The starting design was a 74-residue minibinder that laid its first helix along a long helix of the target, a mobile element protein from Hyphomicrobiales. The structures here were modelled rather than measured, and every statement about binding is a prediction drawn from the modelled interface.

Target sequence: MAKHRSHSVEFKRQVVQEFLAGETLHGLAKRHDVSCNLIRIWVQKYEQGAFDDDAQAADLIQDYEARIAALERLVGKQALELEFLKGALKNAPRPKNGTTSVITGPAASPSPKDAG

Starting binder: SPPPTPAEVAAQGARNAAILRRFLALKKELLLLRRKRAEAKGSRRLLRQAQRQDDEFEVEEVEVRARIRYDEAQ

A model of the two together, with the target as the first chain:
């Protein structure tokens, strides 16, 4: 491997645009200290849309989707544990049934009428 | 089978509260990511859906935190 460098999407796009404007691969390779083969790869990726804003948005959306799926699985596992707790909640006093038996939340004020 | 001791009841309350706290944290993160995805897609429909889910979670969080206080007071 000739070099171990990371190049930004903006830099790669700039080099490709210079090539498409008429610069030679060898000139660009010399000026930017990058192999001609690497520039050819960047040109091919550019023609496939890899460096435009829509491709960057698609990558971000894919990242969000992967993270959402992981969280949905974790929340789903928690839902199984919550079903057990729901059984205990149904046995616990509810606020609308009286204040003396209610230990749950701020809706503990007594109400003679249903407040669901 | 003997009934649970007061110490066992308190330990179960603490475990239940921890489960509820983790659920709130995970769901909050999930809702944030769903909103960010809707923004990245530029979808007004998904943004409205995310807002409805956030509003529903606001009510749910109040109820779950009340149960956390009950479980911790065991």
């Amino acid at each position: 491997m000739a070099k171990h460098r990371s190049h930004s999407v903006e830099f790669k796009r700039q080099v490709v645009q210079e090539f498409l404007a008429g610069e030679t691969l060898h000139g660009l390779a010399k000026r930017h200290d990058v192999s001609c083969n690497l520039i050819r790869i960047w040109v091919q990726k550019y023609e496939q849309g890899a460096f435009d804003d829509d491709a960057q948005a698609a990558d971000l959306i894919q990242d969000y989707e992967a993270r959402i799926a992981a969280l949905e699985r974790l929340v789903g596992k928690q839902a199984l544990e919550l079903e057990f707790l729901k059984g205990a909640l149904k046995n616990a006093p509810r606020p609308k049934n009286g204040t003396t038996s209610v230990i749950t939340g701020p809706a503990a004020s007594p109400s003679p009428k249903d407040a669901g | 089978s003997p009934p649970p001791t007061p110490a066992e009841v308190a330990a179960q309350g603490a475990r239940n509260a921890a489960i509820l706290r983790r659920f709130l944290a995970l769901k909050k993160e999930l809702l944030l990511l769903r909103r960010k995805r809707a923004e990245a897609k530029g979808s007004r429909r998904l943004l409205r859906q995310a807002q409805r889910q956030d509003d529903e979670f606001e009510v749910e969080e109040v109820e779950v935190r009340a149960r956390i206080r009950y479980d911790e007071a065991q």

At one end of the site, binder Leu30, Leu33 and Ala40 rested on a largely hydrophobic stripe formed by target Ile61, Tyr64, Ile68 and Leu71. Alongside them, binder Arg37 lay across Tyr64, Glu65 and Ile68, while binder Arg34 and Lys41 made salt bridges with target Glu72 and Glu65, respectively. Farther along, binder Leu26 met target Leu74, Arg22 met Gln78, Phe23 met Leu82, and Asn16 and Ile19 met Leu85. The binder's second helix touched target Leu89 through its own Arg67.

In trial 1, with A66D in place, the binder was predicted to bind about as well as the start. Neither alanine nor aspartate at this second-helix position made a lasting contact with the target, which probably explains why the charge was tolerated. The pose shifted and binder Arg67 reached target Ile103, but the start remained the running best.

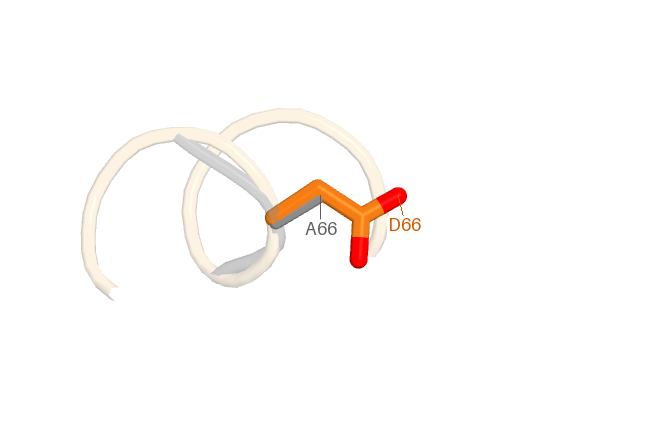
A66D is shown with the old side chain gray and the new one orange; target residues, blue in the close-ups, are too distant to appear here. In every panel, a dashed line is a polar contact in that particular model; the text counts only contacts that most of the models share.

The computed verdict on R34H, in trial 2, was reduced binding. Binder Arg34 had leaned on target Ile68 while pairing with Glu72, and the histidine variant could not be placed with confidence. Histidine is shorter and mostly neutral, so it likely lacked the reach and charge for that salt bridge.

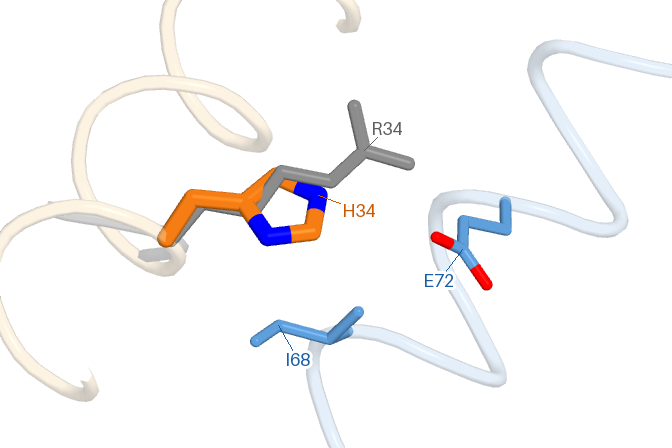
R34H is shown with target Ile68 and Glu72.

With A66S, in trial 3, the predicted strength of the interaction was essentially undisturbed. Serine, like alanine, found no steady partner on the target. The binder shifted and its Arg34 added packing against target Glu72, without clear benefit, so alanine stayed.

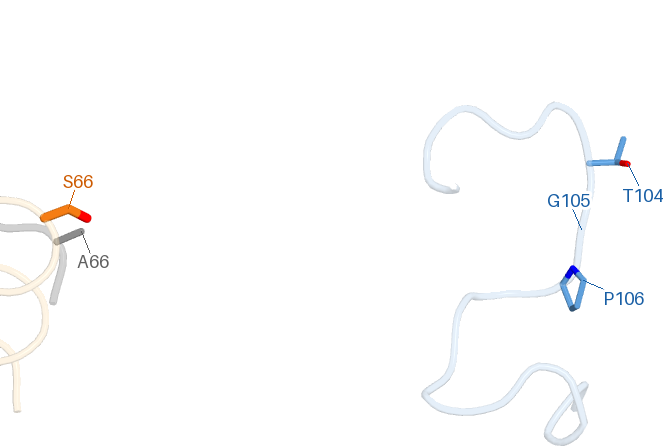
A66S is shown with target Thr104, Gly105 and Pro106.

The L30F mutant of trial 4 was expected to bind far less avidly than the running best. Binder Leu30, on the first helix, had nestled among target Ile68, Leu71 and Glu72, and with phenylalanine no reliable pose emerged. Both side chains are hydrophobic, which points to shape: the broad, rigid ring was probably too bulky for the space between the helices.

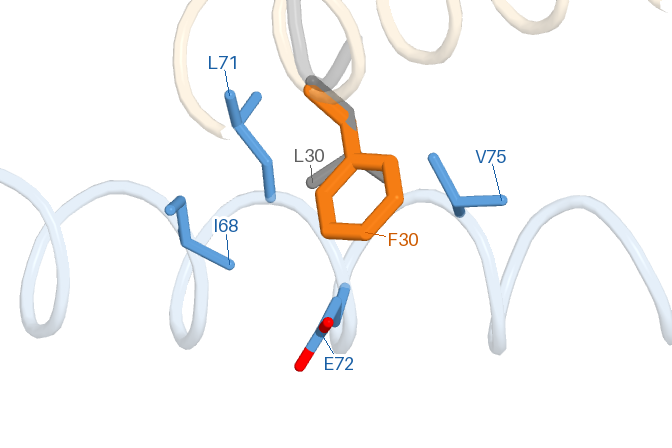
L30F is overlaid on the earlier pose, beside target Ile68, Leu71, Glu72 and Val75.

In trial 5, with R67M in place, the binder was predicted to bind better. Binder Arg67 had touched only target Leu89, whereas methionine spread across Leu82, Leu85, Lys86 and Leu89. A flexible, nonpolar side chain suits such a leucine-rich patch, and removing a positive charge near Lys86 may also have helped. As the pose adjusted, binder Phe23 gained target Val75 and Ala79, and binder Tyr70 gained Leu89, while binder Ile19 left Leu85 and Arg34 left Ile68. This variant became the running best.

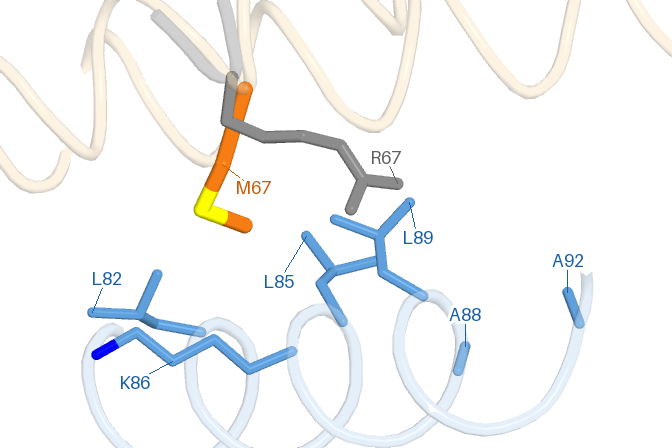
R67M is shown with target Leu82, Leu85, Lys86 and Leu89.

For R37H, in trial 6, the computed verdict was greatly reduced binding. In the running best, binder Arg37 lay against target Tyr64, Glu65 and Ile68 and formed a salt bridge with Glu65. The variant adopted a different pose, with His37 against target Leu85, far along the helix. Arginine's long stem and charged tip had apparently helped hold the helices in register.

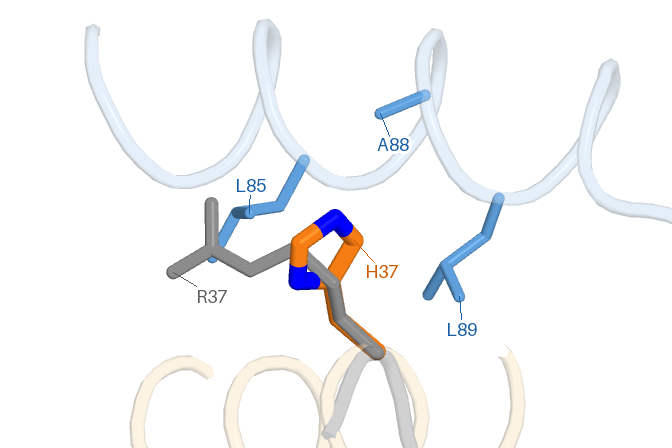
R37H is shown with target Leu85, Ala88 and Leu89.

F23Y, in trial 7, left the modelled interaction about as strong as before. Tyrosine covered the same target residues as binder Phe23, namely Val75, Gln78, Ala79 and Leu82, and binder Ile19 regained Leu85. The shared ring seemed to do the work, with the hydroxyl adding little, and phenylalanine was retained.

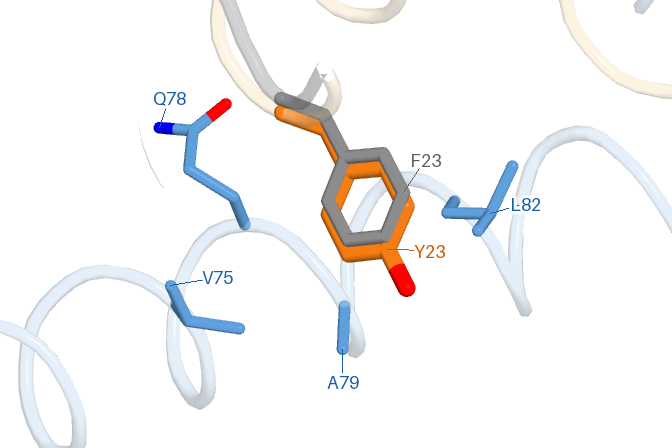
F23Y is shown with target Val75, Gln78, Ala79 and Leu82.

The L30V mutant of trial 8 was predicted to bind much less avidly than the running best. There, binder Leu30 contacted target Ile68, Leu71, Glu72 and Val75, but the valine variant had no dependable placement. Valine is a carbon shorter and probably underfilled the site. Taken with the phenylalanine result, this suggested a narrow window of acceptable size.

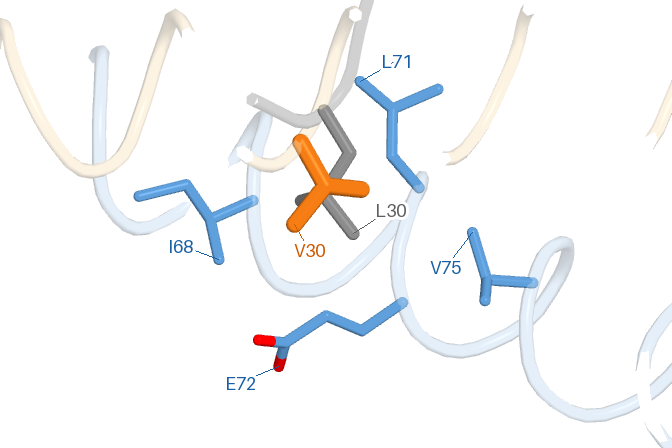
L30V is shown with target Ile68, Leu71, Glu72 and Val75.

In trial 9, with I19H and L20Q together, the binder was expected to bind about the same. Binder Ile19 had touched target Glu81, and Leu20 had touched Leu85. In a shifted pose, His19 hydrogen-bonded to target Gln78, and both new side chains met Leu82. Binder Lys27 gained Val75 and Arg34 gained packing with Ile68 and Glu72, but Met67 lost Leu85 and Leu89, and Tyr70 also lost Leu89. Gains on the first helix may have offset losses on the second, and the pair was not carried forward.

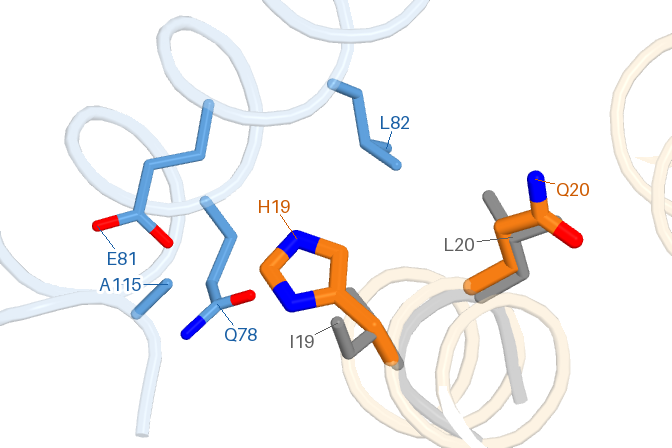
I19H and L20Q are shown with target Gln78, Glu81 and Leu82.

The computed verdict on I19Q with R22T, in trial 10, was roughly unchanged binding. Binder residue 19 moved from target Glu81 to Leu82, and Thr22 only grazed target Gln78, where arginine had rested. The pose shifted: binder Leu20 traded Leu85 for Leu82, Asn16 left Leu85, Leu26 left Leu74, and Arg34 settled against Ile68 and Glu72. This stretch seemed able to rearrange at little cost, and neither substitution was kept.

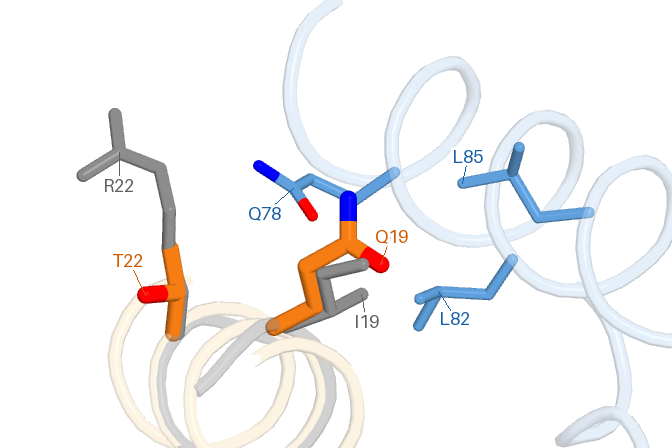
I19Q and R22T are shown with target Gln78, Leu82 and Leu85.

Owing to D71F, in trial 11, the predicted interaction was reinforced. Binder Asp71, near the end of the second helix, had made no consistent contact, whereas phenylalanine lay against target Leu85 and Leu89. A carboxylate offers leucines little, while an aromatic ring can bury their surface, so the gain plausibly came from extending the hydrophobic cluster around binder Met67. Binder Arg34 also recovered target Ile68. The running best now carried R67M and D71F.

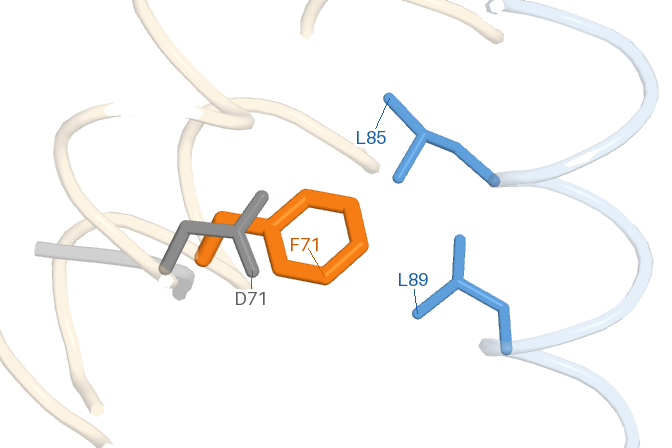
D71F is shown with target Leu85 and Leu89.

The R22Q mutant of trial 12 was expected to bind much as the running best did. Glutamine rested on target Gln78 just as binder Arg22 had, suggesting that this contact with a neutral partner needed no positive charge. Arginine stayed.

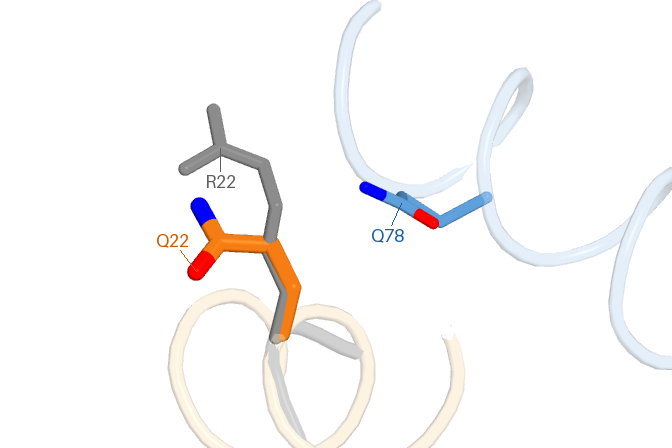
R22Q is shown with target Gln78.

In trial 13, with R22E and K41R in place, predicted binding was about the same. Binder Glu22 still met target Gln78 despite the reversed charge. Binder Arg41 kept lysine's contact with target Ile61 but not its salt bridge to Glu65, and binder Leu26 lost Leu74. That salt bridge therefore looked dispensable, although the paired substitutions could have masked each other's effects. Neither was kept.

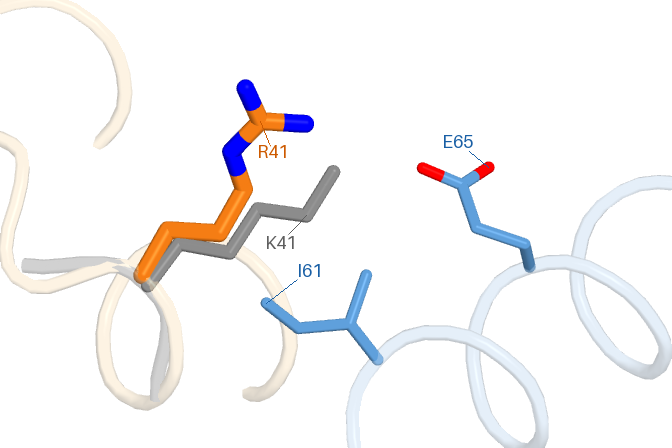
K41R is shown with target Ile61 and Glu65.

For A40S, in trial 14, the modelled verdict was essentially unchanged binding. Binder Ala40 had sat against target Ile61 and Tyr64, while serine only brushed these and Leu60. Near the end of the interface, a small polar group was apparently easy to accommodate, but it did not displace the running best.

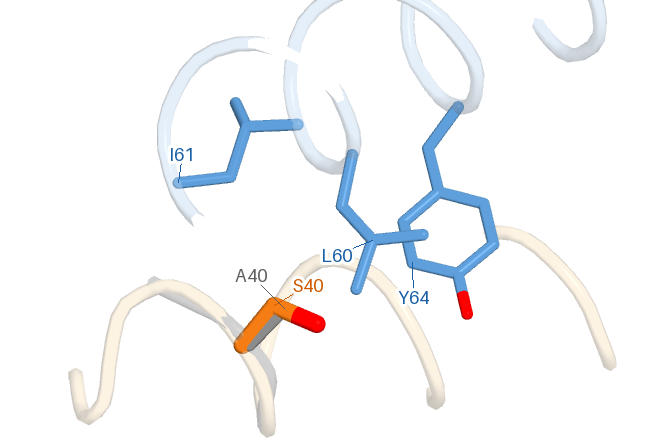
A40S is shown with target Leu60, Ile61 and Tyr64.

With L33Q, in trial 15, the predicted interaction was severely undermined. Binder Leu33 had fitted against target Tyr64, Arg67 and Ile68. The variant took a different pose, with glutamine against target Leu60, Ile61 and Tyr64. Burying an amide without hydrogen-bond partners is costly, which may be why glutamine could not stand in for leucine on this stripe.

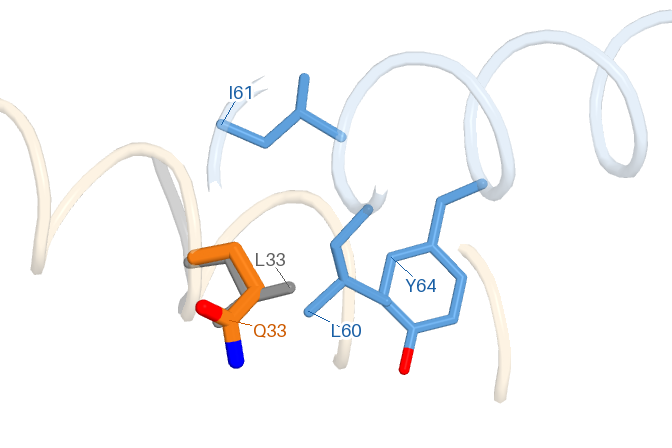
L33Q is shown with target Leu60, Ile61 and Tyr64.

The L30I mutant of trial 16 was predicted to bind about as avidly as the running best. Isoleucine kept target Leu71 and Glu72 but gave up Ile68 and Val75. Elsewhere, binder Leu26 picked up Val75 and Ile19 made a backbone hydrogen bond to Gln78, while binder Arg22 and Phe23 left Gln78 and Arg37 lost its salt bridge to Glu65. Isoleucine branches like valine but has leucine's volume, so size seemed to matter more than branching. Leucine was retained.

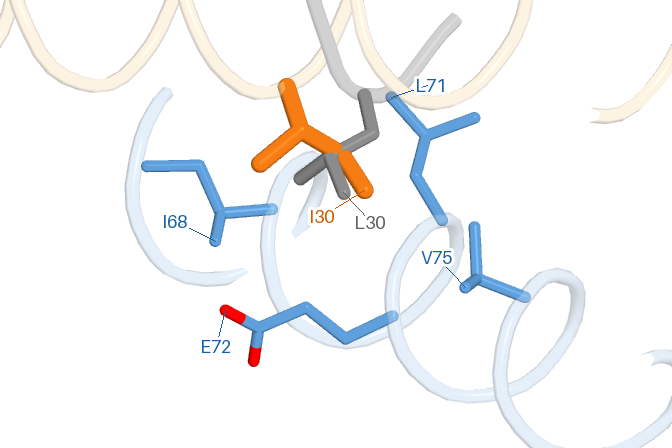
L30I is shown with target Ile68, Leu71, Glu72 and Val75.

In trial 17, with I19T and L26S in place, the binder was predicted to bind better. Binder Thr19 kept isoleucine's contact with target Glu81. Binder Ser26 exchanged leucine's packing against target Leu74 for a hydrogen bond to Gln78, which binder Arg22 no longer touched. Small hydroxyl-bearing side chains may suit this polar edge of the target helix, but neither substitution was tried alone, so the credit could not be divided. Both were carried forward.

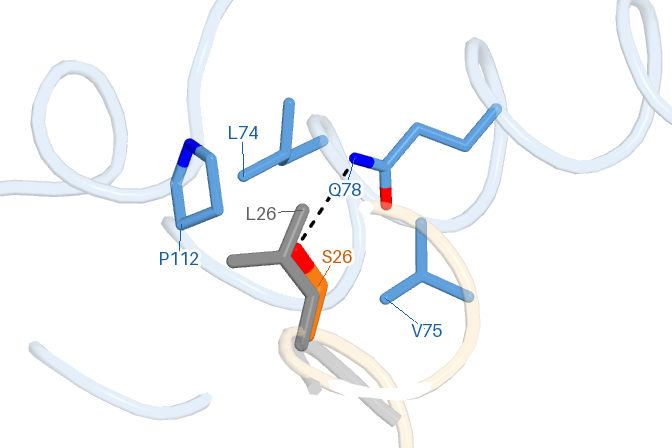
L26S is shown with target Leu74, Val75 and Gln78.

The best design overall was that of trial 17, carrying I19T, L26S, R67M and D71F. Its interface was modelled with confidence, and it was predicted to bind far better than the start.

Final binder: SPPPTPAEVAAQGARNAATLRRFLASKKELLLLRRKRAEAKGSRRLLRQAQRQDDEFEVEEVEVRAMIRYFEAQ

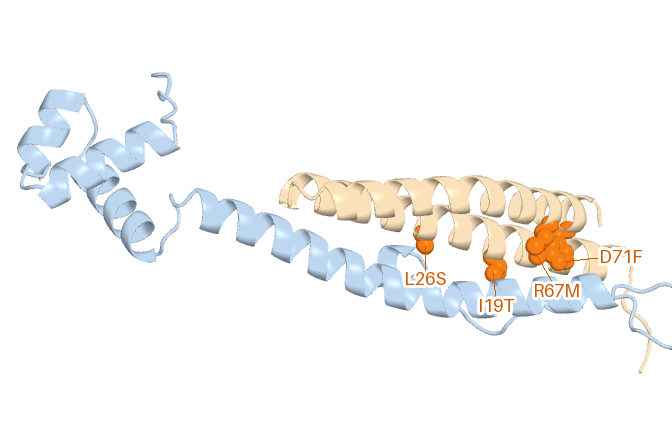
The whole final complex is shown with the target pale blue, the binder pale orange and the side chains that differ from the start as orange spheres.

Overall, the predictions favored a binder that covered the target's hydrophobic stripe at both ends. Against target Tyr64 through Val75, they called for an aliphatic side chain of leucine's size at binder position 30, nonpolar leucine at 33, and long, positively charged arginines at 34 and 37 to pair with Glu72 and Glu65. Against target Leu82, Leu85 and Leu89, they preferred hydrophobic methionine at binder position 67 and phenylalanine at 71. In between, either aromatic ring tried at binder position 23 served, and Thr19 with Ser26 was favored as a pair facing target Glu81 and Gln78. Binder positions 22, 40, 41 and 66 tolerated the substitutions tried. The choices to avoid, by these predictions, were a larger or smaller side chain at 30, a polar amide at 33, histidine in place of the arginines at 34 or 37, and charged residues at 67 and 71 facing the target's leucines.